Designing an antibody against an archaeal DUF7718 protein

The target is a DUF7718 domain-containing protein from Archaea, possibly just one domain of it: MGMKEIYVKDLDLGHKRRLIKKLYKVKKSKEYPIGLKFCIQYLYQRNDEWLEIVRIDNYLHQNKPGTHIHLFNKEQVKREELTFKEAEIRAEETAEKIIGFLEGEKNGKD

The starting binder is an antibody Fv, numbered sequentially along each chain: VH: EVQLVQSGAEVKKPGSSVKVSCKASGGTLSLYDFSWVRQAPGQGLEWMGGYFQTLNILNYAQKFQGRVTITADESTSTAYMELSSLRSEDTAVYYCARIARVESELTGFVQFLLDYWGQGTLVTVSS VL: DIQMTQSPSSLSASVGDRVTITCRASQSIDTDLNWYQQKPGKAPKLLIYDASTLQSGVPSRFSGSGSGTDFTLTISSLQPEDFATYYCQQELTLPFTFGQGTKLEIK

This is the structural model for those sequences.
Amino acid sequence: MGMKEIYVKDLDLGHKRRLIKKLYKVKKSKEYPIGLKFCIQYLYQRNDEWLEIVRIDNYLHQNKPGTHIHLFNKEQVKREELTFKEAEIRAEETAEKIIGFLEGEKNGKD
Amino acid sequence: EVQLVQSGAEVKKPGSSVKVSCKASGGTLSLYDFSWVRQAPGQGLEWMGGYFQTLNILNYAQKFQGRVTITADESTSTAYMELSSLRSEDTAVYYCARIARVESELTGFVQFLLDYWGQGTLVTVSS
Amino acid sequence: DIQMTQSPSSLSASVGDRVTITCRASQSIDTDLNWYQQKPGKAPKLLIYDASTLQSGVPSRFSGSGSGTDFTLTISSLQPEDFATYYCQQELTLPFTFGQGTKLEIK
Repeated sequence: MGMKEIYVKDLDLGHKRRLIKKLYKVKKSKEYPIGLKFCIQYLYQRNDEWLEIVRIDNYLHQNKPGTHIHLFNKEQVKREELTFKEAEIRAEETAEKIIGFLEGEKNGKD
Repeated sequence: EVQLVQSGAEVKKPGSSVKVSCKASGGTLSLYDFSWVRQAPGQGLEWMGGYFQTLNILNYAQKFQGRVTITADESTSTAYMELSSLRSEDTAVYYCARIARVESELTGFVQFLLDYWGQGTLVTVSS
Repeated sequence: DIQMTQSPSSLSASVGDRVTITCRASQSIDTDLNWYQQKPGKAPKLLIYDASTLQSGVPSRFSGSGSGTDFTLTISSLQPEDFATYYCQQELTLPFTFGQGTKLEIK
């Protein structure tokens, strides 16, 4: 499965947040019609452990092409057609909502 | 026919900044993905950085990291390059170039190429 | 970063000669290599992309070959208008990088 790494960026966003962006060349196909494969991961550090809060990728998942959104502690994968640029924005927005819930849950136990 | 038209030549003092513009005109193509490439007198081409707007990827060559800022205005199809803390060795012609994507007939992979170039902007840094 | 090294730095040749210019990458770039021609006072012009594919409008006397780390640009019968500097450029990974150039002078 030939793929070539174009770009990988691992950004420390501060405040226990981290954004990883990956982009690869792949052969154009029905599964990858623009010849690009990507993954956006938004991570949050809780109890000294980096948790993957949101992952958005266009990887082939269960033989289904297209863009997939994977959320923290959810088994089901959401499908939404997003460009690499849109995926970054969506990952940040979605992750901040989830982090807010996680921090609210923590505070609510007290 | 697509043309990339750059702003005019500039003379700058050391320590100042310069901002060069590059506008796509003529034809139907928009300037979405582009690079800035410079060439000092008598020297070779030096890739400064590029902005893949369609991918929101901004990449600078290490030599210019911290001094160069590349931006774009999608509504006017205009790219910009700003170089700060100018020194005499920054005297060069600065080119903008469109990054095009094509499919390799041999391998099927996407290829990136600089298919249209601006006319160049001479920036002279002297006291 | 991938470094590109061209050879020779300059050469002189006569009209009608077969000319070769080489380019070496510091690591494999498959066929992800472009060639540009630049005449004095002009912007560079794309000649060849994907190692061997001629850009539209480029004369058939130009050809490119190679894959991996070693690449060659060939001009089969040199013409007076081919006096220029030639640059290779890898387009596999960011940042993009150019070779240092090969200046071709007509004897």

The target site combines strand residues (K4 to Y7, K9, K21, L23, K25, L36), loop residues (G2, V26 to K28, I34) and helical residues (F84, K85, E88). It is rich in lysines, which offer both a positive tip and a hydrocarbon stem. Initially, the antibody's CDR-H2 loop lies against Y7, L36 and the helical residues, CDR-H3 covers I6 and K25 to K28, and light-chain carboxylates pair with K4 and K25. All structures and binding changes here are computational predictions, not observations.

Each variant is built on the current lead, the best design so far, and compared with it.

1. What happens with light-chain L92P, in CDR-L3? The variant ranks higher and becomes the current lead. Leucine rested against target K4, whereas proline meets I6 and K25. Light-chain T93 gains a hydrogen bond to the backbone of target E5, and heavy-chain L55 reaches target L23, although heavy-chain F112 and light-chain E91 each give up a contact with K25. Proline restricts the backbone, so it may hold the loop in a shape that suits the target strand.

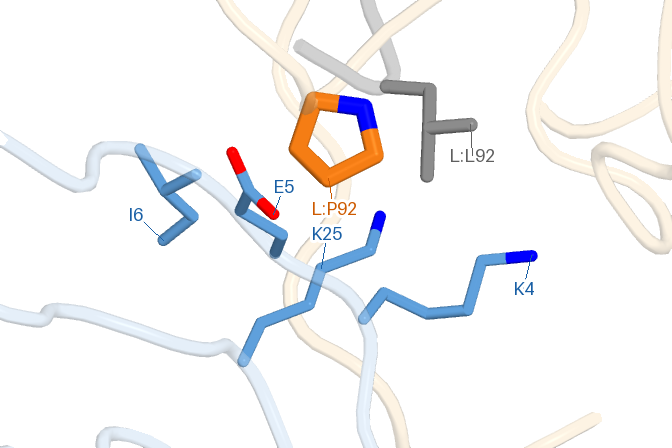
Light-chain L92P with target K4, E5, I6 and K25, showing the old side chain in gray, the new one in orange and the target's residues in blue. The close-ups each come from a single predicted structure, whose polar contacts are dashed; a bond that most other predictions lack is treated as absent in the text.

2. How does heavy-chain L55F+V110M fare? It ranks higher, and both substitutions carry forward. In CDR-H2, L55 touched target L23, while phenylalanine spans L23, L36 and F84. In CDR-H3, M110 keeps valine's backbone hydrogen bond to target K25 but loses its contact with K28. A broad ring covering a hydrophobic patch is a plausible source of the gain, though neither substitution is tested alone.

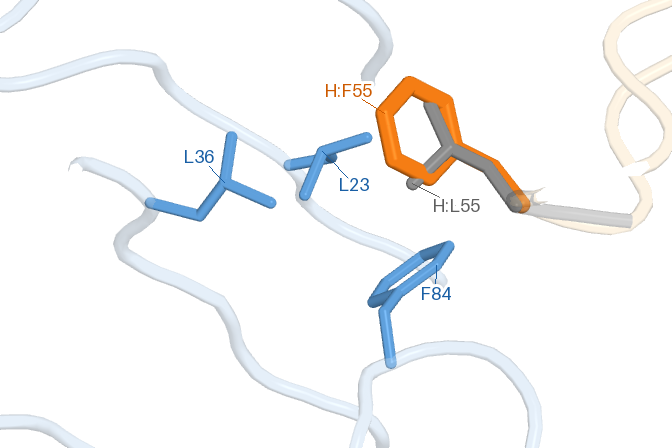
Heavy-chain L55F with target L23, L36 and F84.

3. What does light-chain T93V do in CDR-L3? It ranks lower and is dropped. Threonine bonded to the backbone of target E5 through both its own backbone and its hydroxyl. Valine has a similar shape but no hydroxyl, and only grazes E5 and I6. Light-chain D32 also stops resting against target K4. A branched, nonpolar side chain may sit poorly beside the polar edge of a strand.

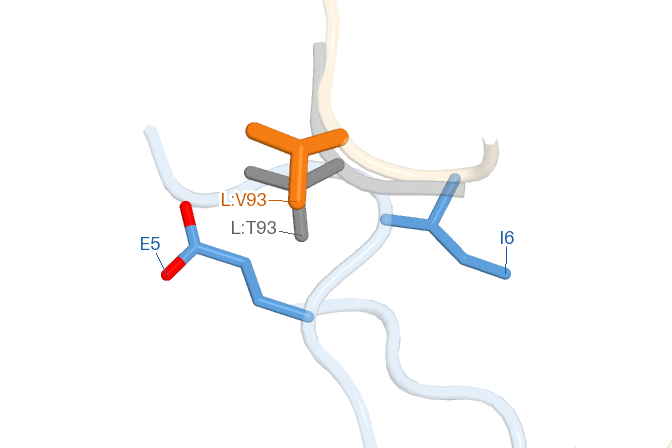
Light-chain T93V with target E5 and I6.

4. How about heavy-chain N56R+F109V+F112V with light-chain T93I? This variant ranks far lower and is discarded. The model cannot place it reliably, so only the former contacts are known. N56 hydrogen-bonded to target K21 and E88 and lay against K85. F109 covered target G2, K4 and K25 to K27, F112 met I6, and T93 bonded to E5. Shrinking two aromatics and bringing arginine near lysines could each hurt, but the blame cannot be divided.

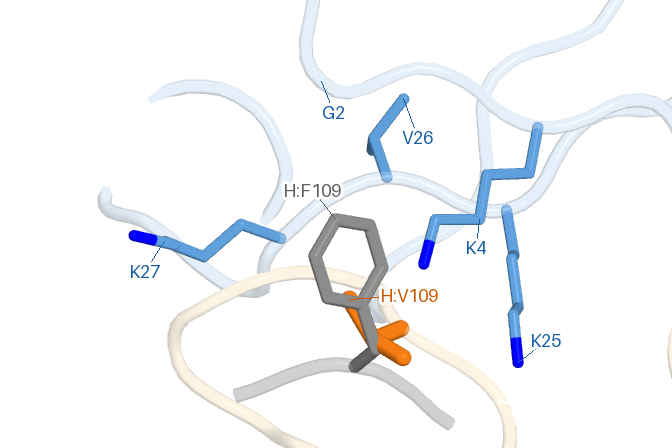
Heavy-chain F109V with target G2, K4 and K25 to K27, the variant overlaid on the earlier design's pose.

5. Where does light-chain T93G land? It ranks about level with the current lead, which stays. Like valine, glycine gives up the hydrogen bonds to target E5 and only brushes E5 and I6. Heavy-chain F112 regains target K25, while heavy-chain Q111 loses a hydrogen bond to it, and light-chain D32 and P92 lose contact with K4 and I6, respectively. The E5 bonds therefore seem dispensable, and valine's cost may come from its nonpolar bulk.

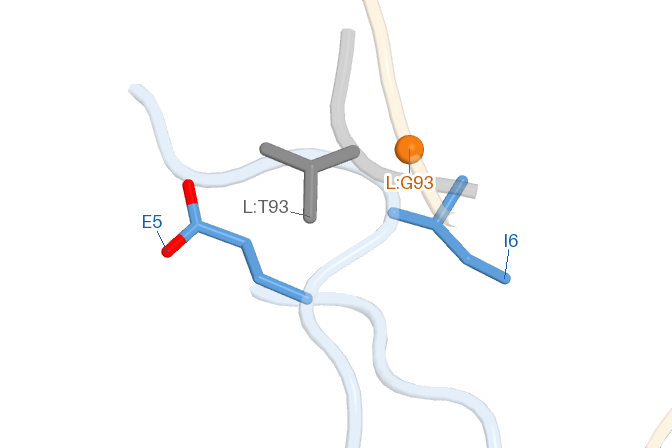
Light-chain T93G with target E5 and I6.

6. What if heavy-chain L58V+A100E+E103D accompanies light-chain T93G? The combination ranks higher, and all four substitutions enter the current lead. In CDR-H3, the shorter D103 keeps glutamate's salt bridge to target K28 and also nestles against that lysine. Position 58 still only skims target Y7, and position 100 has no lasting contact before or after. G93 again forfeits the E5 bonds, while light-chain P92 gains a backbone hydrogen bond to target K25 and heavy-chain F112 leans on it. Since T93G alone was neutral, the gain probably involves the heavy-chain changes, perhaps the closer fit at K28 or added negative charge.

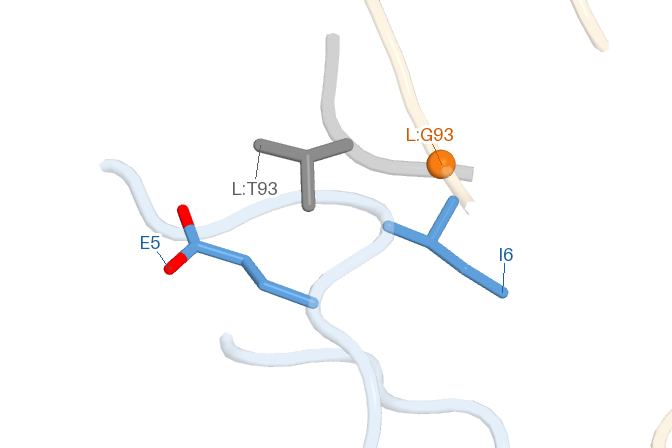
Light-chain T93G with target E5 and I6.

7. What comes of heavy-chain F55L+R101M? The pair ranks lower and is set aside. Leucine retains target L23 and F84 but no longer reaches L36. Heavy-chain I57 picks up F84, and F112 leaves target K25. Position 101, in CDR-H3, makes no persistent contact with either side chain. The result fits a preference for the larger ring at 55, though removing arginine could matter indirectly.

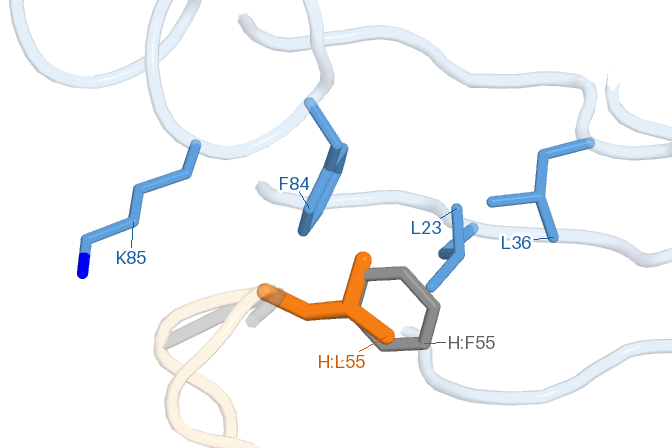
Heavy-chain F55L with target L23, L36, F84 and K85.

8. How does heavy-chain V58Y+D103L+F109L perform with light-chain G93I? It ranks far lower, with no trustworthy modelled complex, and the current lead stands. Leucine cannot replace D103's salt bridge to target K28, and it lacks the flat face that F109 laid across K4 and K25 to K27. The other substitutions add bulk where V58 skimmed target Y7 and G93 skimmed E5 and K25. Any of these could contribute.

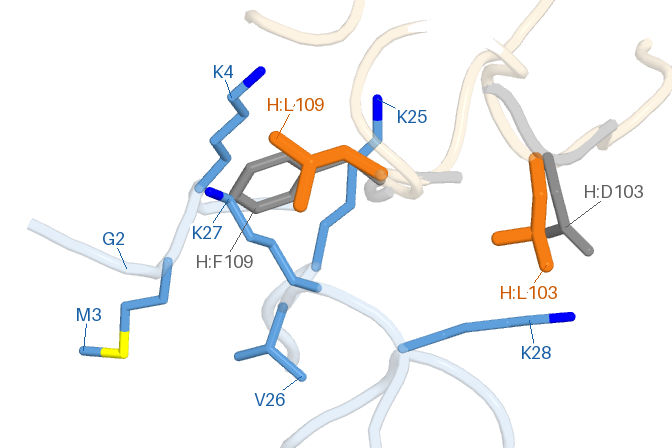
Heavy-chain F109L and D103L with target G2 to K4 and K25 to K28, the variant overlaid on the earlier design's pose.

9. What follows from heavy-chain F109T with light-chain D30T? The variant ranks far lower and is not kept. Of the target surface that F109 covered, threonine holds only K27. In CDR-L1, T30 loses aspartate's salt bridge and hardly meets target K4. Light-chain D32 gains a salt bridge to target K25, but heavy-chain F112 and light-chain P92 lose their hold on that residue. Losing both a ring and a charge around K4 likely outweighs the new pairing.

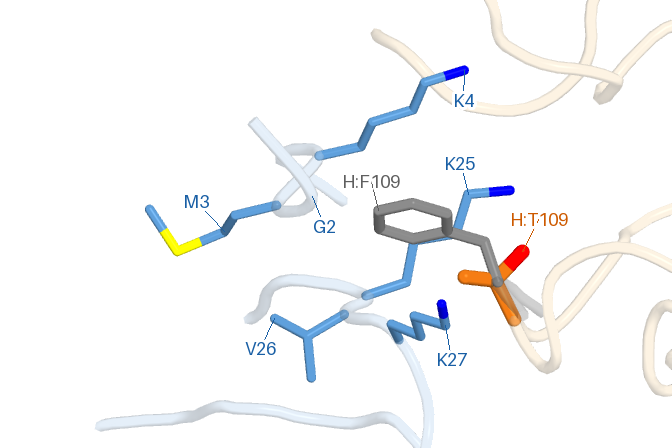
Heavy-chain F109T with target G2 to K4 and K25 to K27.

10. And heavy-chain F112Y with light-chain D30T? This pair also ranks far lower and is dropped. F112 lay against target I6 and K25, whereas tyrosine only brushes I6. T30 now touches target M1 and K4, with a hydrogen bond to K4 replacing the salt bridge. Heavy-chain F109 gains M1, and heavy-chain M110 and light-chain D32 engage K25, so extra contacts need not mean a better design. The lost charge, a poorly accommodated tyrosine hydroxyl, or both may be responsible.

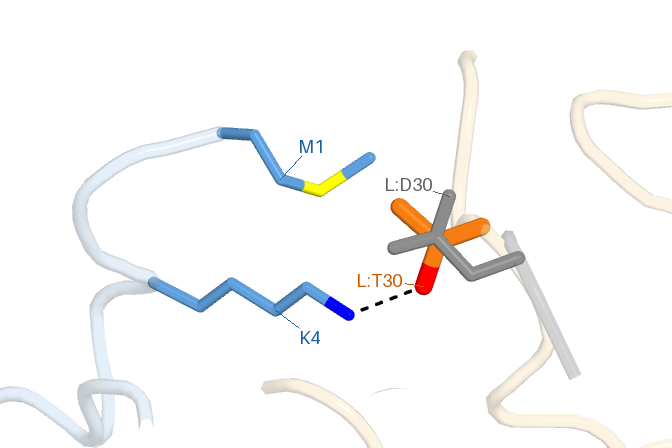
Light-chain D30T with target M1 and K4.

11. What is the effect of heavy-chain Q111K, in CDR-H3? The ranking is essentially unchanged, and the current lead keeps glutamine. Q111 had only a glancing contact with target K25, and lysine puts a positive charge near target K4. Repulsion might be expected, but the flexible side chain or nearby light-chain carboxylates may soften it.

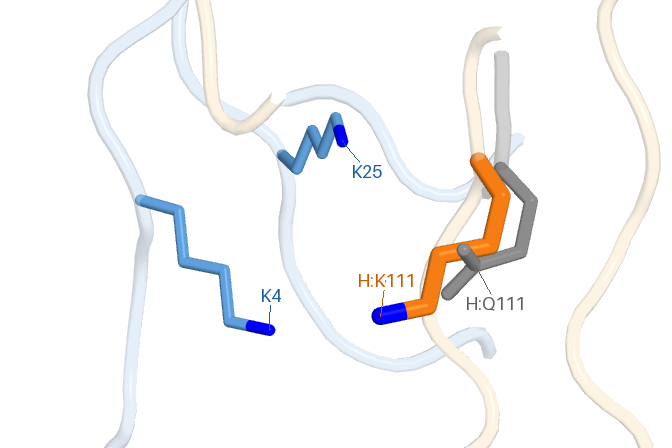
Heavy-chain Q111K with target K4 and K25.

12. What does heavy-chain F109I with light-chain E91Q+P92Q+G93D yield? It ranks far lower and goes no further. Its position on the target is too uncertain to read new contacts. The substitutions remove F109's ring, neutralize E91, which formed a salt bridge to target K25, and replace P92, whose backbone bonded to the same lysine. Aspartate at 93 could also bring like charge near target E5. Disturbing several partners of K25 together is a possible explanation.

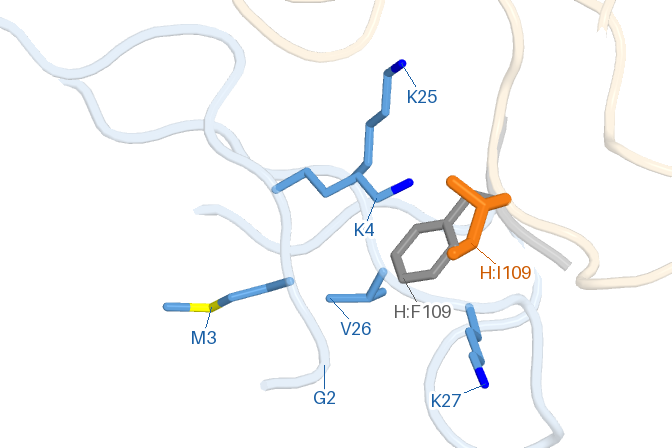
Heavy-chain F109I with target G2 to K4 and K25 to K27, the variant overlaid on the earlier design's pose.

13. How does heavy-chain F109V do alone? It ranks lower, so phenylalanine stays. Valine still touches target K25 and K27 but gives up G2, K4 and V26. Light-chain P92 loses its backbone bond to K25, while light-chain D32 gains a salt bridge there. This isolates a cost at position 109 and suggests that hydrophobicity is not enough: the side chain needs the breadth to reach both stretches of the target.

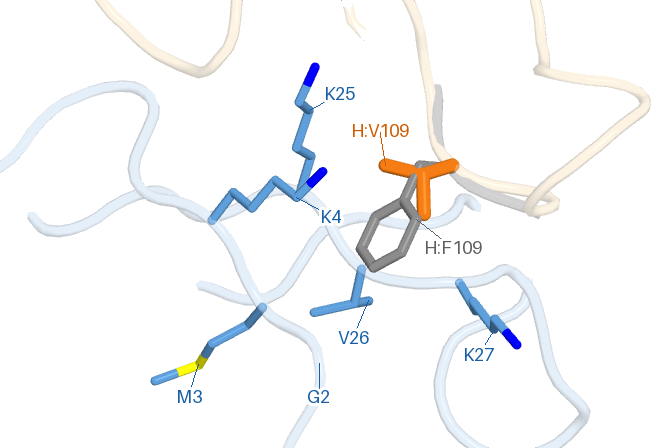
Heavy-chain F109V with target G2 to K4 and K25 to K27.

14. What about heavy-chain I57L+F109L+F112L with light-chain P92D? The variant ranks far lower and is discarded, again without a dependable binding pose. It reshapes the residue that touched target Y7, removes both rings that flanked target K25, and replaces the proline bonded to that lysine. This agrees with a need for aromatic bulk in CDR-H3, without singling out any substitution.

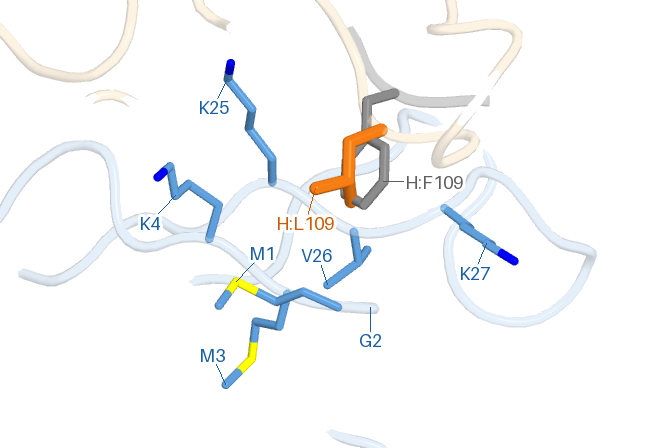
Heavy-chain F109L with target M1 to K4 and K25 to K27.

15. Where does heavy-chain F112Q place? It ranks lower and is not adopted. Phenylalanine lay against target I6 and K25, while glutamine keeps no regular contact. Heavy-chain M110 also loses target L36, although heavy-chain I57 gains F84 and light-chain D32 pairs with K25. A polar amide is probably a poor match for an isoleucine and a lysine stem.

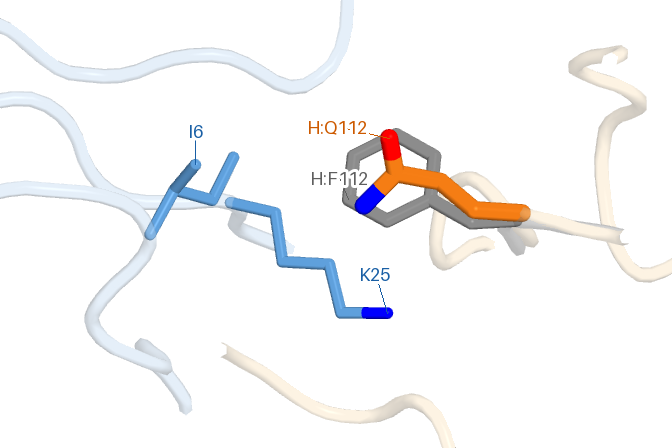
Heavy-chain F112Q with target I6 and K25.

16. What happens with heavy-chain F52M+L113I? The pair ranks higher and becomes the current lead. Neither position 52 in CDR-H2 nor 113 in CDR-H3 consistently touches the target, before or after. Heavy-chain N59 gains a hydrogen bond to target K9. A subtle shift in the loops is possible, but direct contacts at the substituted positions do not explain the gain.

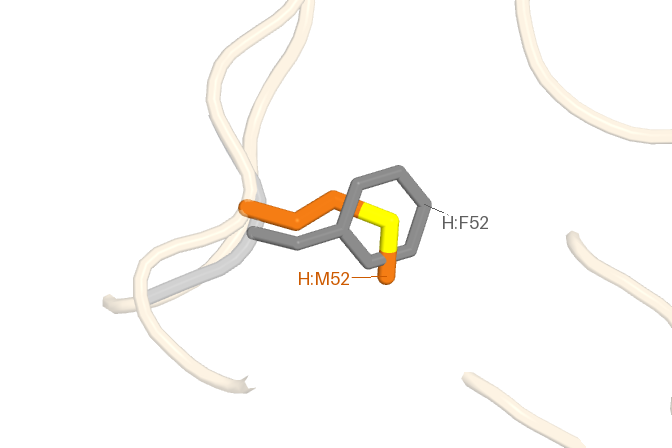
Heavy-chain F52M, with no target residue close enough to be drawn.

That variant is the best overall, ranking far higher than the start, with a confidently predicted interface. It carries heavy-chain F52M+L55F+L58V+A100E+E103D+V110M+L113I and light-chain L92P+T93G.

Its sequence is: VH: EVQLVQSGAEVKKPGSSVKVSCKASGGTLSLYDFSWVRQAPGQGLEWMGGYMQTFNIVNYAQKFQGRVTITADESTSTAYMELSSLRSEDTAVYYCARIERVDSELTGFMQFILDYWGQGTLVTVSS VL: DIQMTQSPSSLSASVGDRVTITCRASQSIDTDLNWYQQKPGKAPKLLIYDASTLQSGVPSRFSGSGSGTDFTLTISSLQPEDFATYYCQQEPGLPFTFGQGTKLEIK

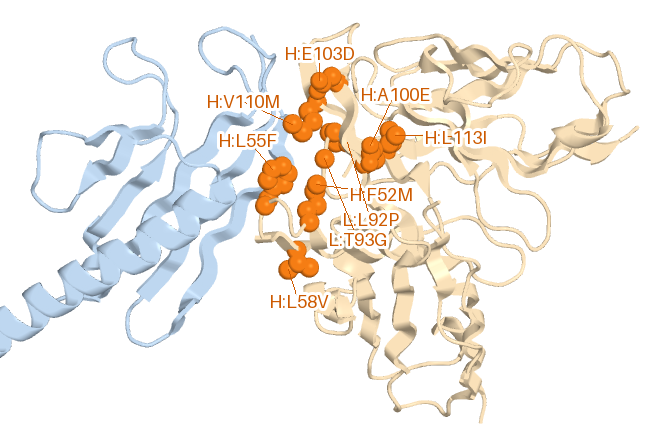
The whole final complex, with the target in pale blue, the binder in pale orange and side chains that differ from the start as orange spheres.

The predictions favor a binder that covers this target's lysine stems and hydrophobic patches with aromatic rings. Heavy-chain F109, across target K4 and K25 to K27, and F112, against I6, have the clearest support, since each has a single substitution that ranks lower. Phenylalanine also appears preferable to leucine at heavy-chain 55, over target L23, L36 and F84, though that evidence comes from paired changes.

Around these rings, the favored design meets lysine tips with carboxylates: light-chain D30 and D32 for target K4, light-chain E91 for K25, and heavy-chain D103 for K28. Light-chain P92, beneficial by itself, and heavy-chain M110 bond to K25 through their backbones. In CDR-H2, the small amides N56 and N59 hydrogen-bond to target E88 and K9, respectively.

The predictions argue against smaller or more polar side chains at heavy-chain 109 and 112, and against branched nonpolar ones at light-chain 93, where threonine or glycine serves. Removing the lysine-facing carboxylates also looks unfavorable, although it is only tested alongside other substitutions.